Researcher: The target is an ESX-1 secretion-associated protein from Tessaracoccus, possibly just one domain: MTDFKVNYPELRAASSGFEGLERSAQAQRATLDGVALGQSDFGRIPWLQTRVFEAFTEHTTECRESLRELTEALNTAAEGLAATADSYEDFETAAAEAIDQFFEELR

The starting minibinder is: QSSFSFAEIKSFVNSQLKNNKKSYARKTLEIIDLVEEGADDDDEEDVEKVLNFLYALKKKFEV

Predicted starting complex, target first:
Amino acid sequence: MTDFKVNYPELRAASSGFEGLERSAQAQRATLDGVALGQSDFGRIPWLQTRVFEAFTEHTTECRESLRELTEALNTAAEGLAATADSYEDFETAAAEAIDQFFEELR
Amino acid sequence: QSSFSFAEIKSFVNSQLKNNKKSYARKTLEIIDLVEEGADDDDEEDVEKVLNFLYALKKKFEV
């Protein structure tokens, strides 16, 4: 990297983009969490309450776990980018203040 | 510089969300088939109730 300049506004924009993606994943999770299913929803037939209910439960649980992992990754990315942008902004502000003070002392 | 652009990451994540919905709908259809293959005349009311629920669920997750 031959250019030191870091565009922290672009990092903030990227962080907001990841937050948007996280909201999309959370919406899909909310849809899945609205699937409230107990054994009684499968009637009183033994094979429906065992074989089919178990297959459905395993299927739904796997989907929930996949979405949870995606959501956590997106949140981590968003938070990391925002924290990185904050660090660069603070550094740039401190450097600008030091330069201004230097020139004031020359006068 | 060999980094992914945000547009590429956004496309990948949106594709993963769409694929997740398609997979859930497809597996729900497989369970629908299991119920239909196992049904008999004595099970009709309970089977219909379960199928109606599963079809509504499949439709909610279709892309």

How does it sit?

Modeller: Two binder helices, joined by a loop, lie against a largely helical, hydrophobic face. Helix 1 runs from target Phe18 and Leu21 past Gln28 to Val52, while helix 2 covers target Phe42, Leu37 and Val35. Every structure and outcome here is computed, with nothing measured in an assay. Each mutant is compared with the parent, the best design so far.

Researcher: Does binding survive I9A, V35L and L57M intact?

Modeller: No, predicted binding weakens. In the parent, binder Ile9 and Val35 in helix 1 touch target Phe18 and Leu48/Val52 respectively, and Leu57 in helix 2 touches target Val35 and Phe56. The mutant has no reliable placement, so its contacts can't explain the loss.

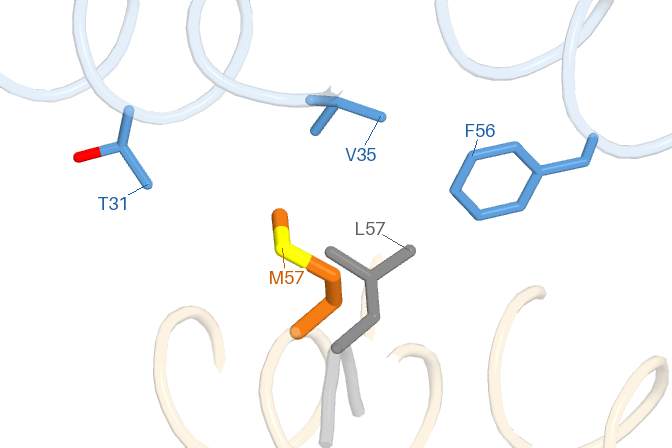
L57M near target Thr31, Val35 and Phe56, with the old side chain gray, the new one orange and target residues blue. Dashes in these pictures mark polar contacts in a single prediction; the text counts only contacts that most of the models share.

Researcher: In the model, do L34Y, V50I and F53K tighten or loosen the complex?

Modeller: They tighten the modelled complex, making this the parent. Binder Tyr34 in helix 1 keeps target Val52, adds Trp47 and hydrogen-bonds to Arg51. In helix 2, Ile50 reaches target Asp41 as well as Phe42, and Lys53 keeps target Leu37 while forming a salt bridge with Asp41. Lysine plausibly suits this spot, offering a greasy stem and a charged tip, but the credit can't be divided.

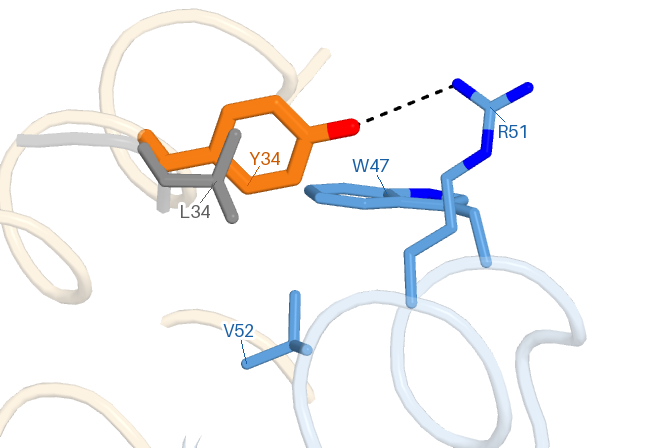
L34Y beside target Trp47, Arg51 and Val52.

Researcher: Can I order N20I, G38N and I50V without worrying about losing binding?

Modeller: Yes, predicted binding holds about steady, so the parent stays. In helix 1, binder Ile20 trades a hydrogen bond to the target Cys63 backbone for contact with Ser66, and Asn38 settles against target Trp47. Binder Val50 loses target Asp41. Gains and losses may cancel.

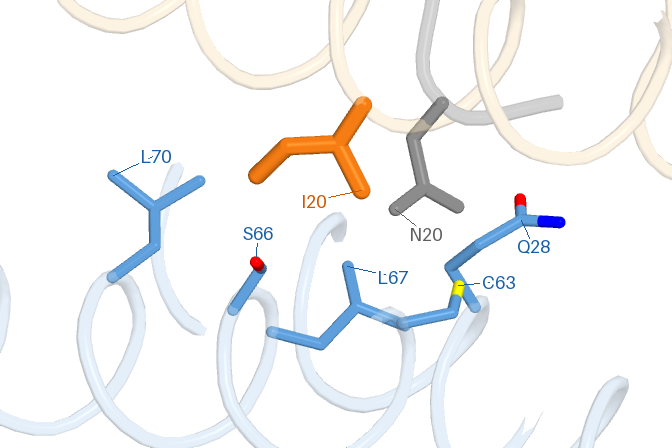
N20I near target Cys63, Ser66 and Leu67.

Researcher: Would you expect L17N and L57T to loosen the hold?

Modeller: Yes, the predicted hold loosens. Binder Leu17, midway along helix 1, touches target Ser24, Ala25, Gln28 and Leu70, whereas asparagine keeps only Leu70. Binder Thr57 loses target Phe56. These polar replacements probably cover the hydrophobic surface poorly.

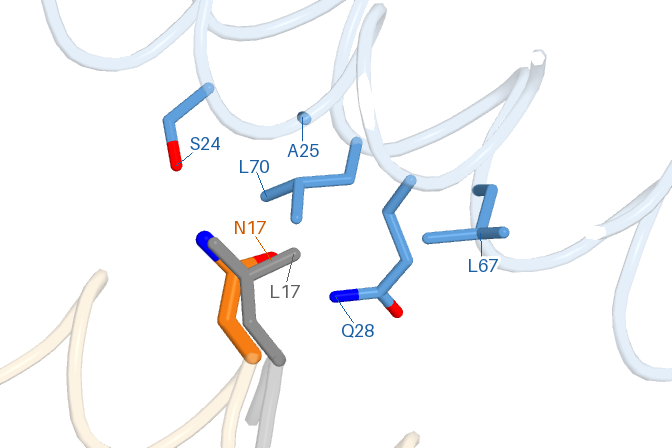
L17N among target Ser24, Ala25, Gln28 and Leu70.

Researcher: Does binding survive L17I, Y34T, D43Y and F61V?

Modeller: It is predicted to weaken. Binder Ile17 loses target Leu70, Thr34 only grazes the target, and Tyr43 in the loop lacks aspartate's hydrogen bond to target Trp47. Near the end of helix 2, Val61 gives up target Thr31 and Leu32. Any of these losses could matter.

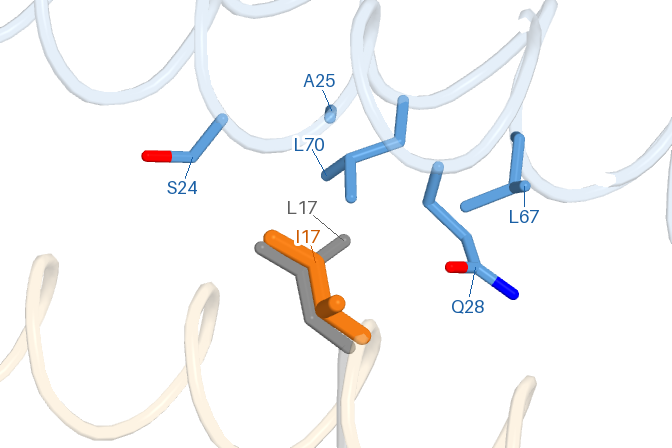
L17I among target Ser24, Ala25, Gln28 and Leu70.

Researcher: Do I31K and V35R tighten or loosen the modelled complex?

Modeller: They loosen it greatly in the prediction, leaving no trustworthy pose. In the parent's helix 1, Ile31 rests on target Phe56, and Val35 on target Leu48 and Val52. Long, charged side chains probably suit this oily patch badly.

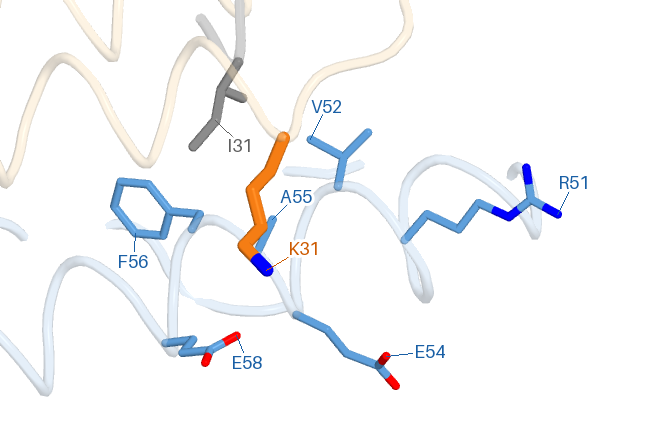
I31K laid onto the parent's pose, near target Val52, Ala55 and Phe56.

Researcher: Can I safely order D43E and L57I?

Modeller: Yes, predicted binding improves, and this becomes the parent. Binder Glu43 keeps aspartate's contact with target Ile45 and its hydrogen bond to Trp47. Binder Ile57 retains target Val35 and Phe56 and adds Leu37. Its branched shape may fit better, though neither change is isolated.

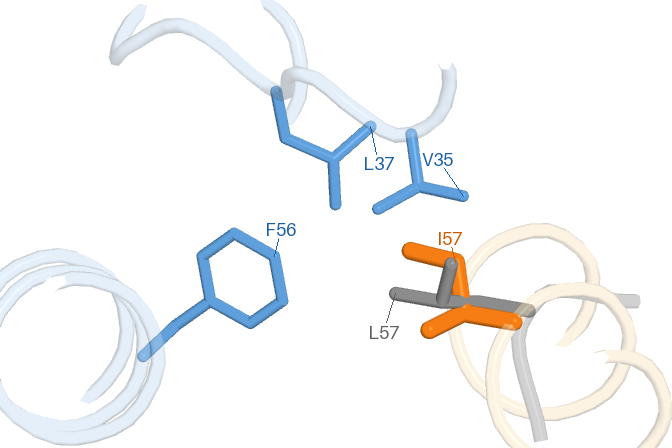
L57I beside target Val35, Leu37 and Phe56.

Researcher: Would you expect Y24I and I31L to loosen the hold?

Modeller: No, the predicted hold tightens, and both carry forward. In helix 1, binder Ile24 keeps target Leu32 and Cys63 but gives up tyrosine's contacts with His59 and Thr60. Neighbouring binder Ser23 now hydrogen-bonds to target His59, and Leu31 adds target Val52. Removing the ring may let the helix seat better.

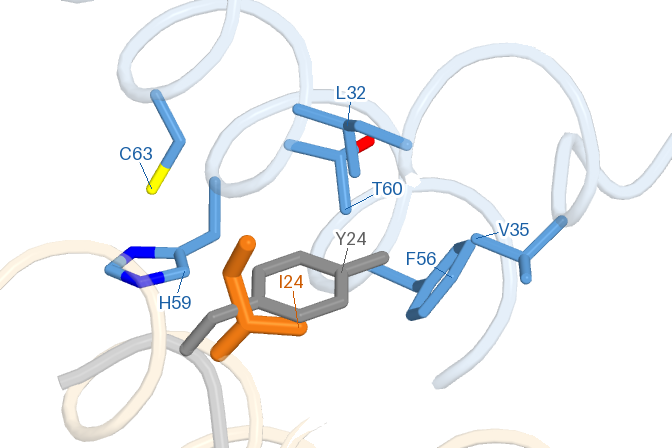
Y24I near target Leu32, His59, Thr60 and Cys63.

Researcher: Does binding survive N20I and D46E intact?

Modeller: Yes, predicted binding is about the same, and the parent stays. Binder Ile20 loses hydrogen bonds to target Gln28 and Cys63 but rests against Cys63 and Leu67. Early in helix 2, Glu46 keeps target Ile45 and bonds to the Arg44 backbone. Asparagine's hydrogen bonds look dispensable.

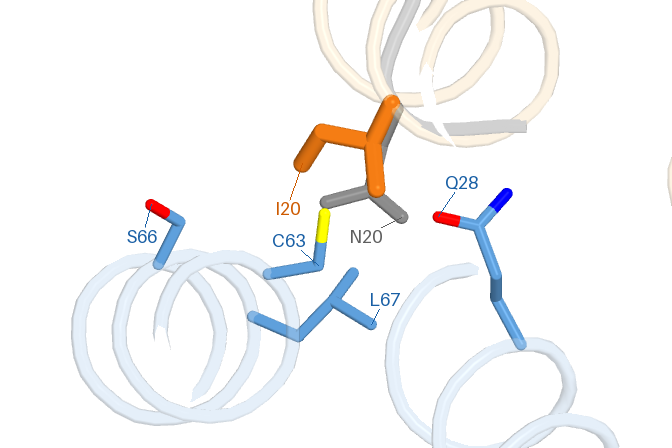
N20I near target Gln28, Cys63 and Leu67.

Researcher: What do K18I, N20I, Y34M and D46I do to the modelled complex?

Modeller: They tighten it in the prediction, giving a new parent. Binder Ile46 adds target Phe42 to Ile45, and Ile20 again swaps hydrogen bonds for hydrophobic contact. Binder Met34 keeps only target Arg51, while position 18 in helix 1 has no lasting target contact before or after. Extra hydrophobic cover may help, but no single change can claim the gain.

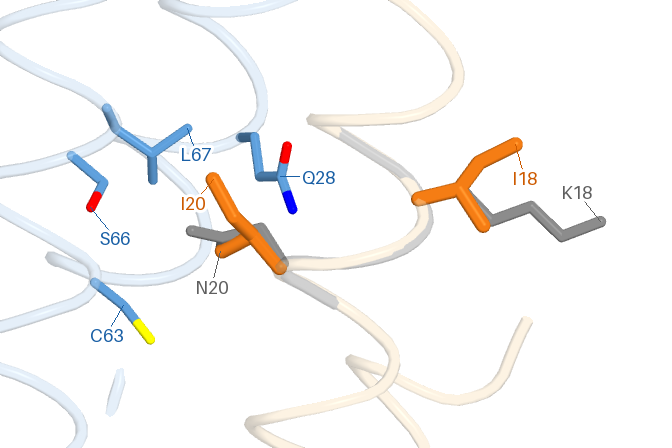
N20I and K18I, with target Gln28, Cys63 and Leu67.

Researcher: Can I order F6L and M34L without losing binding?

Modeller: Yes, binding is expected to hold roughly steady, so the parent remains. Near the start of helix 1, binder Leu6 keeps target Phe18 and trades Gly17 and Leu21 for Ala14. Binder Leu34 touches target Arg51 as methionine does. Both sites seem to tolerate another hydrophobic shape.

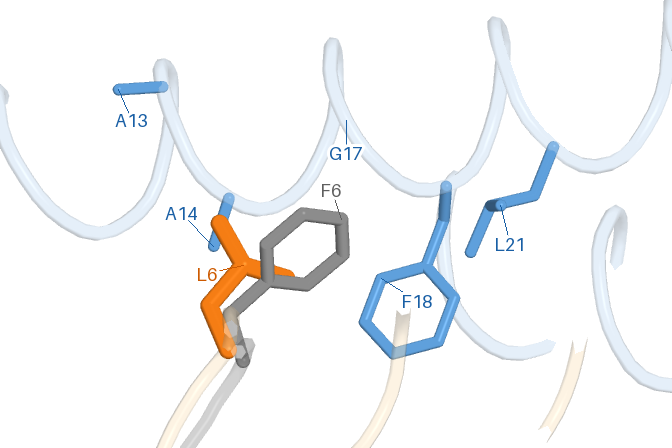
F6L near target Ala14, Gly17, Phe18 and Leu21.

Researcher: Would you expect T28I and E43D to loosen the hold?

Modeller: Yes, it loosens in the model. In helix 1, binder Ile28 meets target Phe56, which threonine only brushes. Binder Asp43, however, slips from target Ile45 and loses the Trp47 hydrogen bond. Aspartate makes that bond in an earlier parent, so glutamate's reach may matter only in this setting, and Ile28 could also be responsible.

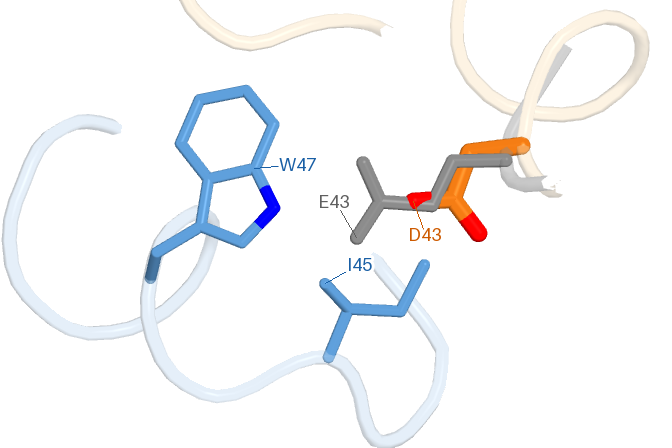
E43D beside target Ile45 and Trp47.

Researcher: Does binding survive I20V, K21R and I50R intact?

Modeller: No, predicted binding weakens sharply. Binder Val20 loses target Leu67, while Arg21 in helix 1 touches target Gln28 as lysine does. Binder Arg50 bonds to the target Phe42 backbone but loses Leu48, and binder Glu43 loses its bond to target Trp47. A charge in this hydrophobic corner is a plausible cause.

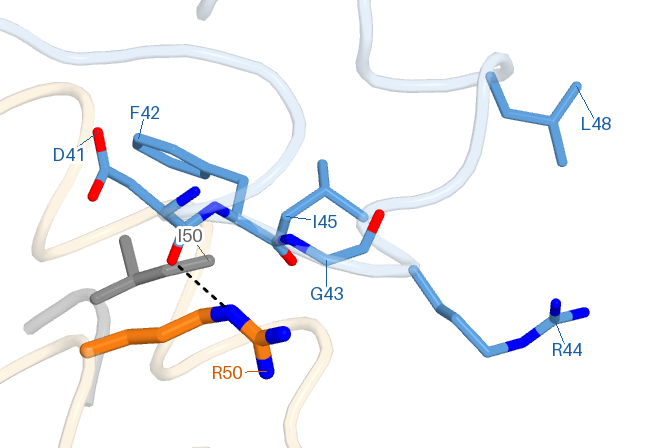
I50R near target Phe42, Ile45 and Leu48.

Researcher: Do L17V, K21Q and I24E tighten or loosen the complex?

Modeller: They loosen the modelled complex greatly. Binder Val17 merely grazes target Leu70, and Glu24 loses target Leu32, bringing a charge to a nonpolar site. Binder Gln21 gains a hydrogen bond to target Gln28, apparently too little to compensate.

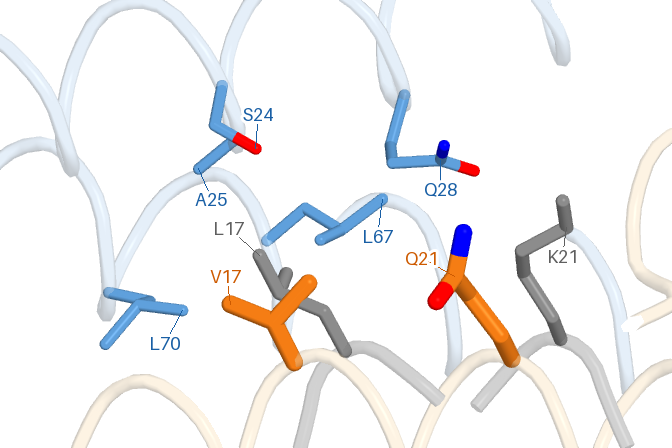
L17V and K21Q near target Ser24, Ala25, Gln28 and Leu70.

Researcher: Can I order I46T and K60E without worrying?

Modeller: Yes, predicted binding holds about level, and the parent stays. Binder Thr46, branched like isoleucine, keeps target Phe42 and Ile45. Late in helix 2, Glu60 touches target Thr31 just as lysine does, suggesting charge matters little there.

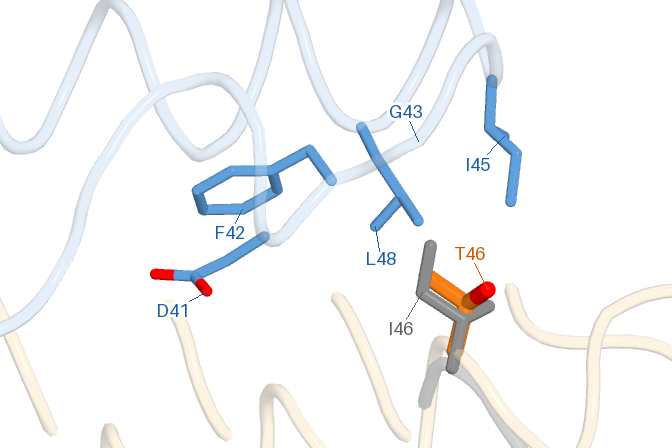
I46T beside target Phe42 and Ile45.

Researcher: Would you expect L31F and I57F to loosen the hold?

Modeller: Yes, the predicted hold loosens greatly. Yet binder Phe31 adds target Ala55 and Phe57 adds target Leu32, so their contacts don't explain it. Elsewhere, binder Ile46 loses target Phe42, and Lys53 its bond to the target Ala36 backbone. The rings may crowd target Phe56 and shift the helices.

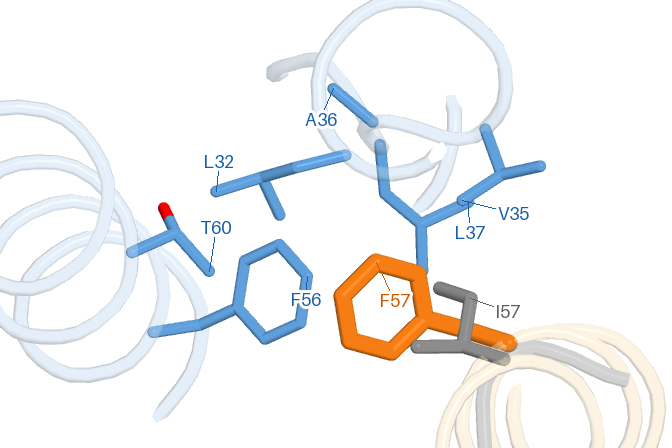
I57F among target Leu32, Val35, Leu37 and Phe56.

Researcher: Does binding survive I24Y, G38N and I50V intact?

Modeller: No, it is predicted to weaken. Binder Tyr24 adds target Phe56, His59 and Thr60, and Asn38 hydrogen-bonds to target Arg51, but Val50 loses target Leu48. G38N and I50V also occur in an earlier, neutral mutant, which casts suspicion on tyrosine, although the parent differs.

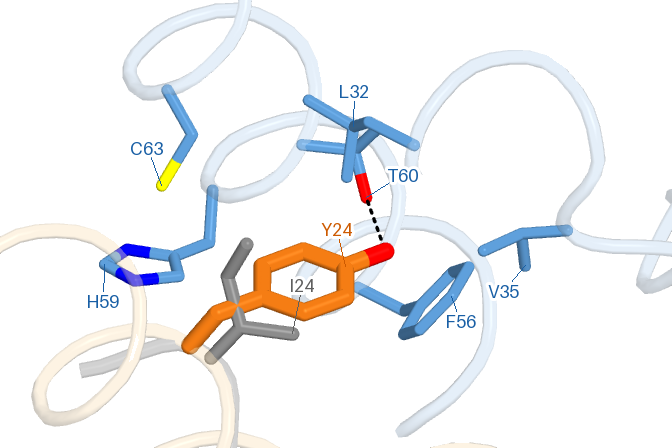
I24Y near target Leu32, Phe56, His59, Thr60 and Cys63.

Researcher: Which design is best overall?

Modeller: The current parent, predicted to bind far better than the start, with a confidently modelled interface: QSSFSFAEIKSFVNSQLINIKKSIARKTLELIDMVEEGADDDEEEIVEKILNKLYAIKKKFEV

It carries K18I, N20I, Y24I, I31L, L34M, D43E, D46I, V50I, F53K and L57I.

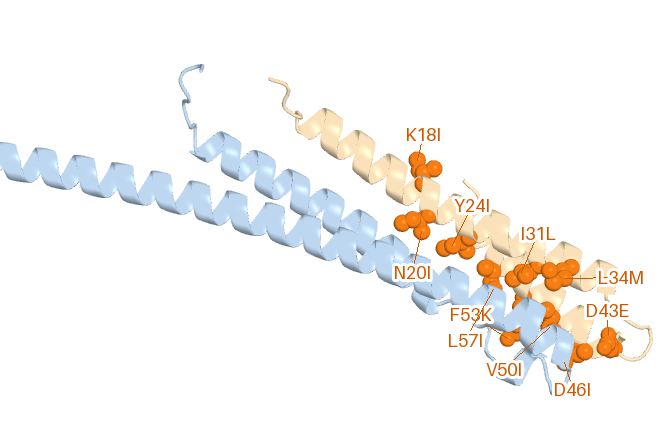
The final complex, with the target pale blue, the binder pale orange and changed side chains as orange spheres.

Researcher: What does this target want from a binder?

Modeller: The predictions favor medium-sized hydrophobic side chains, though grouped changes make each preference an inference. On binder helix 1, that means Leu17 against target Ala25 and Leu70, Ile24 against target Leu32 and Cys63, and Leu31 and Val35 around target Val52. On helix 2, it means Ile50 against target Phe42 and Leu48, and Ile57 against target Val35, Leu37 and Phe56, with Phe61 nearby.

The favored polar contacts are binder Lys53 with target Asp41 and binder Glu43 with target Trp47. Binder positions 6, 34, 46 and 60 allow some variety. The predictions argue against replacing binder Leu17, against charges at binder positions 24, 31, 35 and 50, and against aromatic rings at 24, 31 and 57, even when they touch more of the target.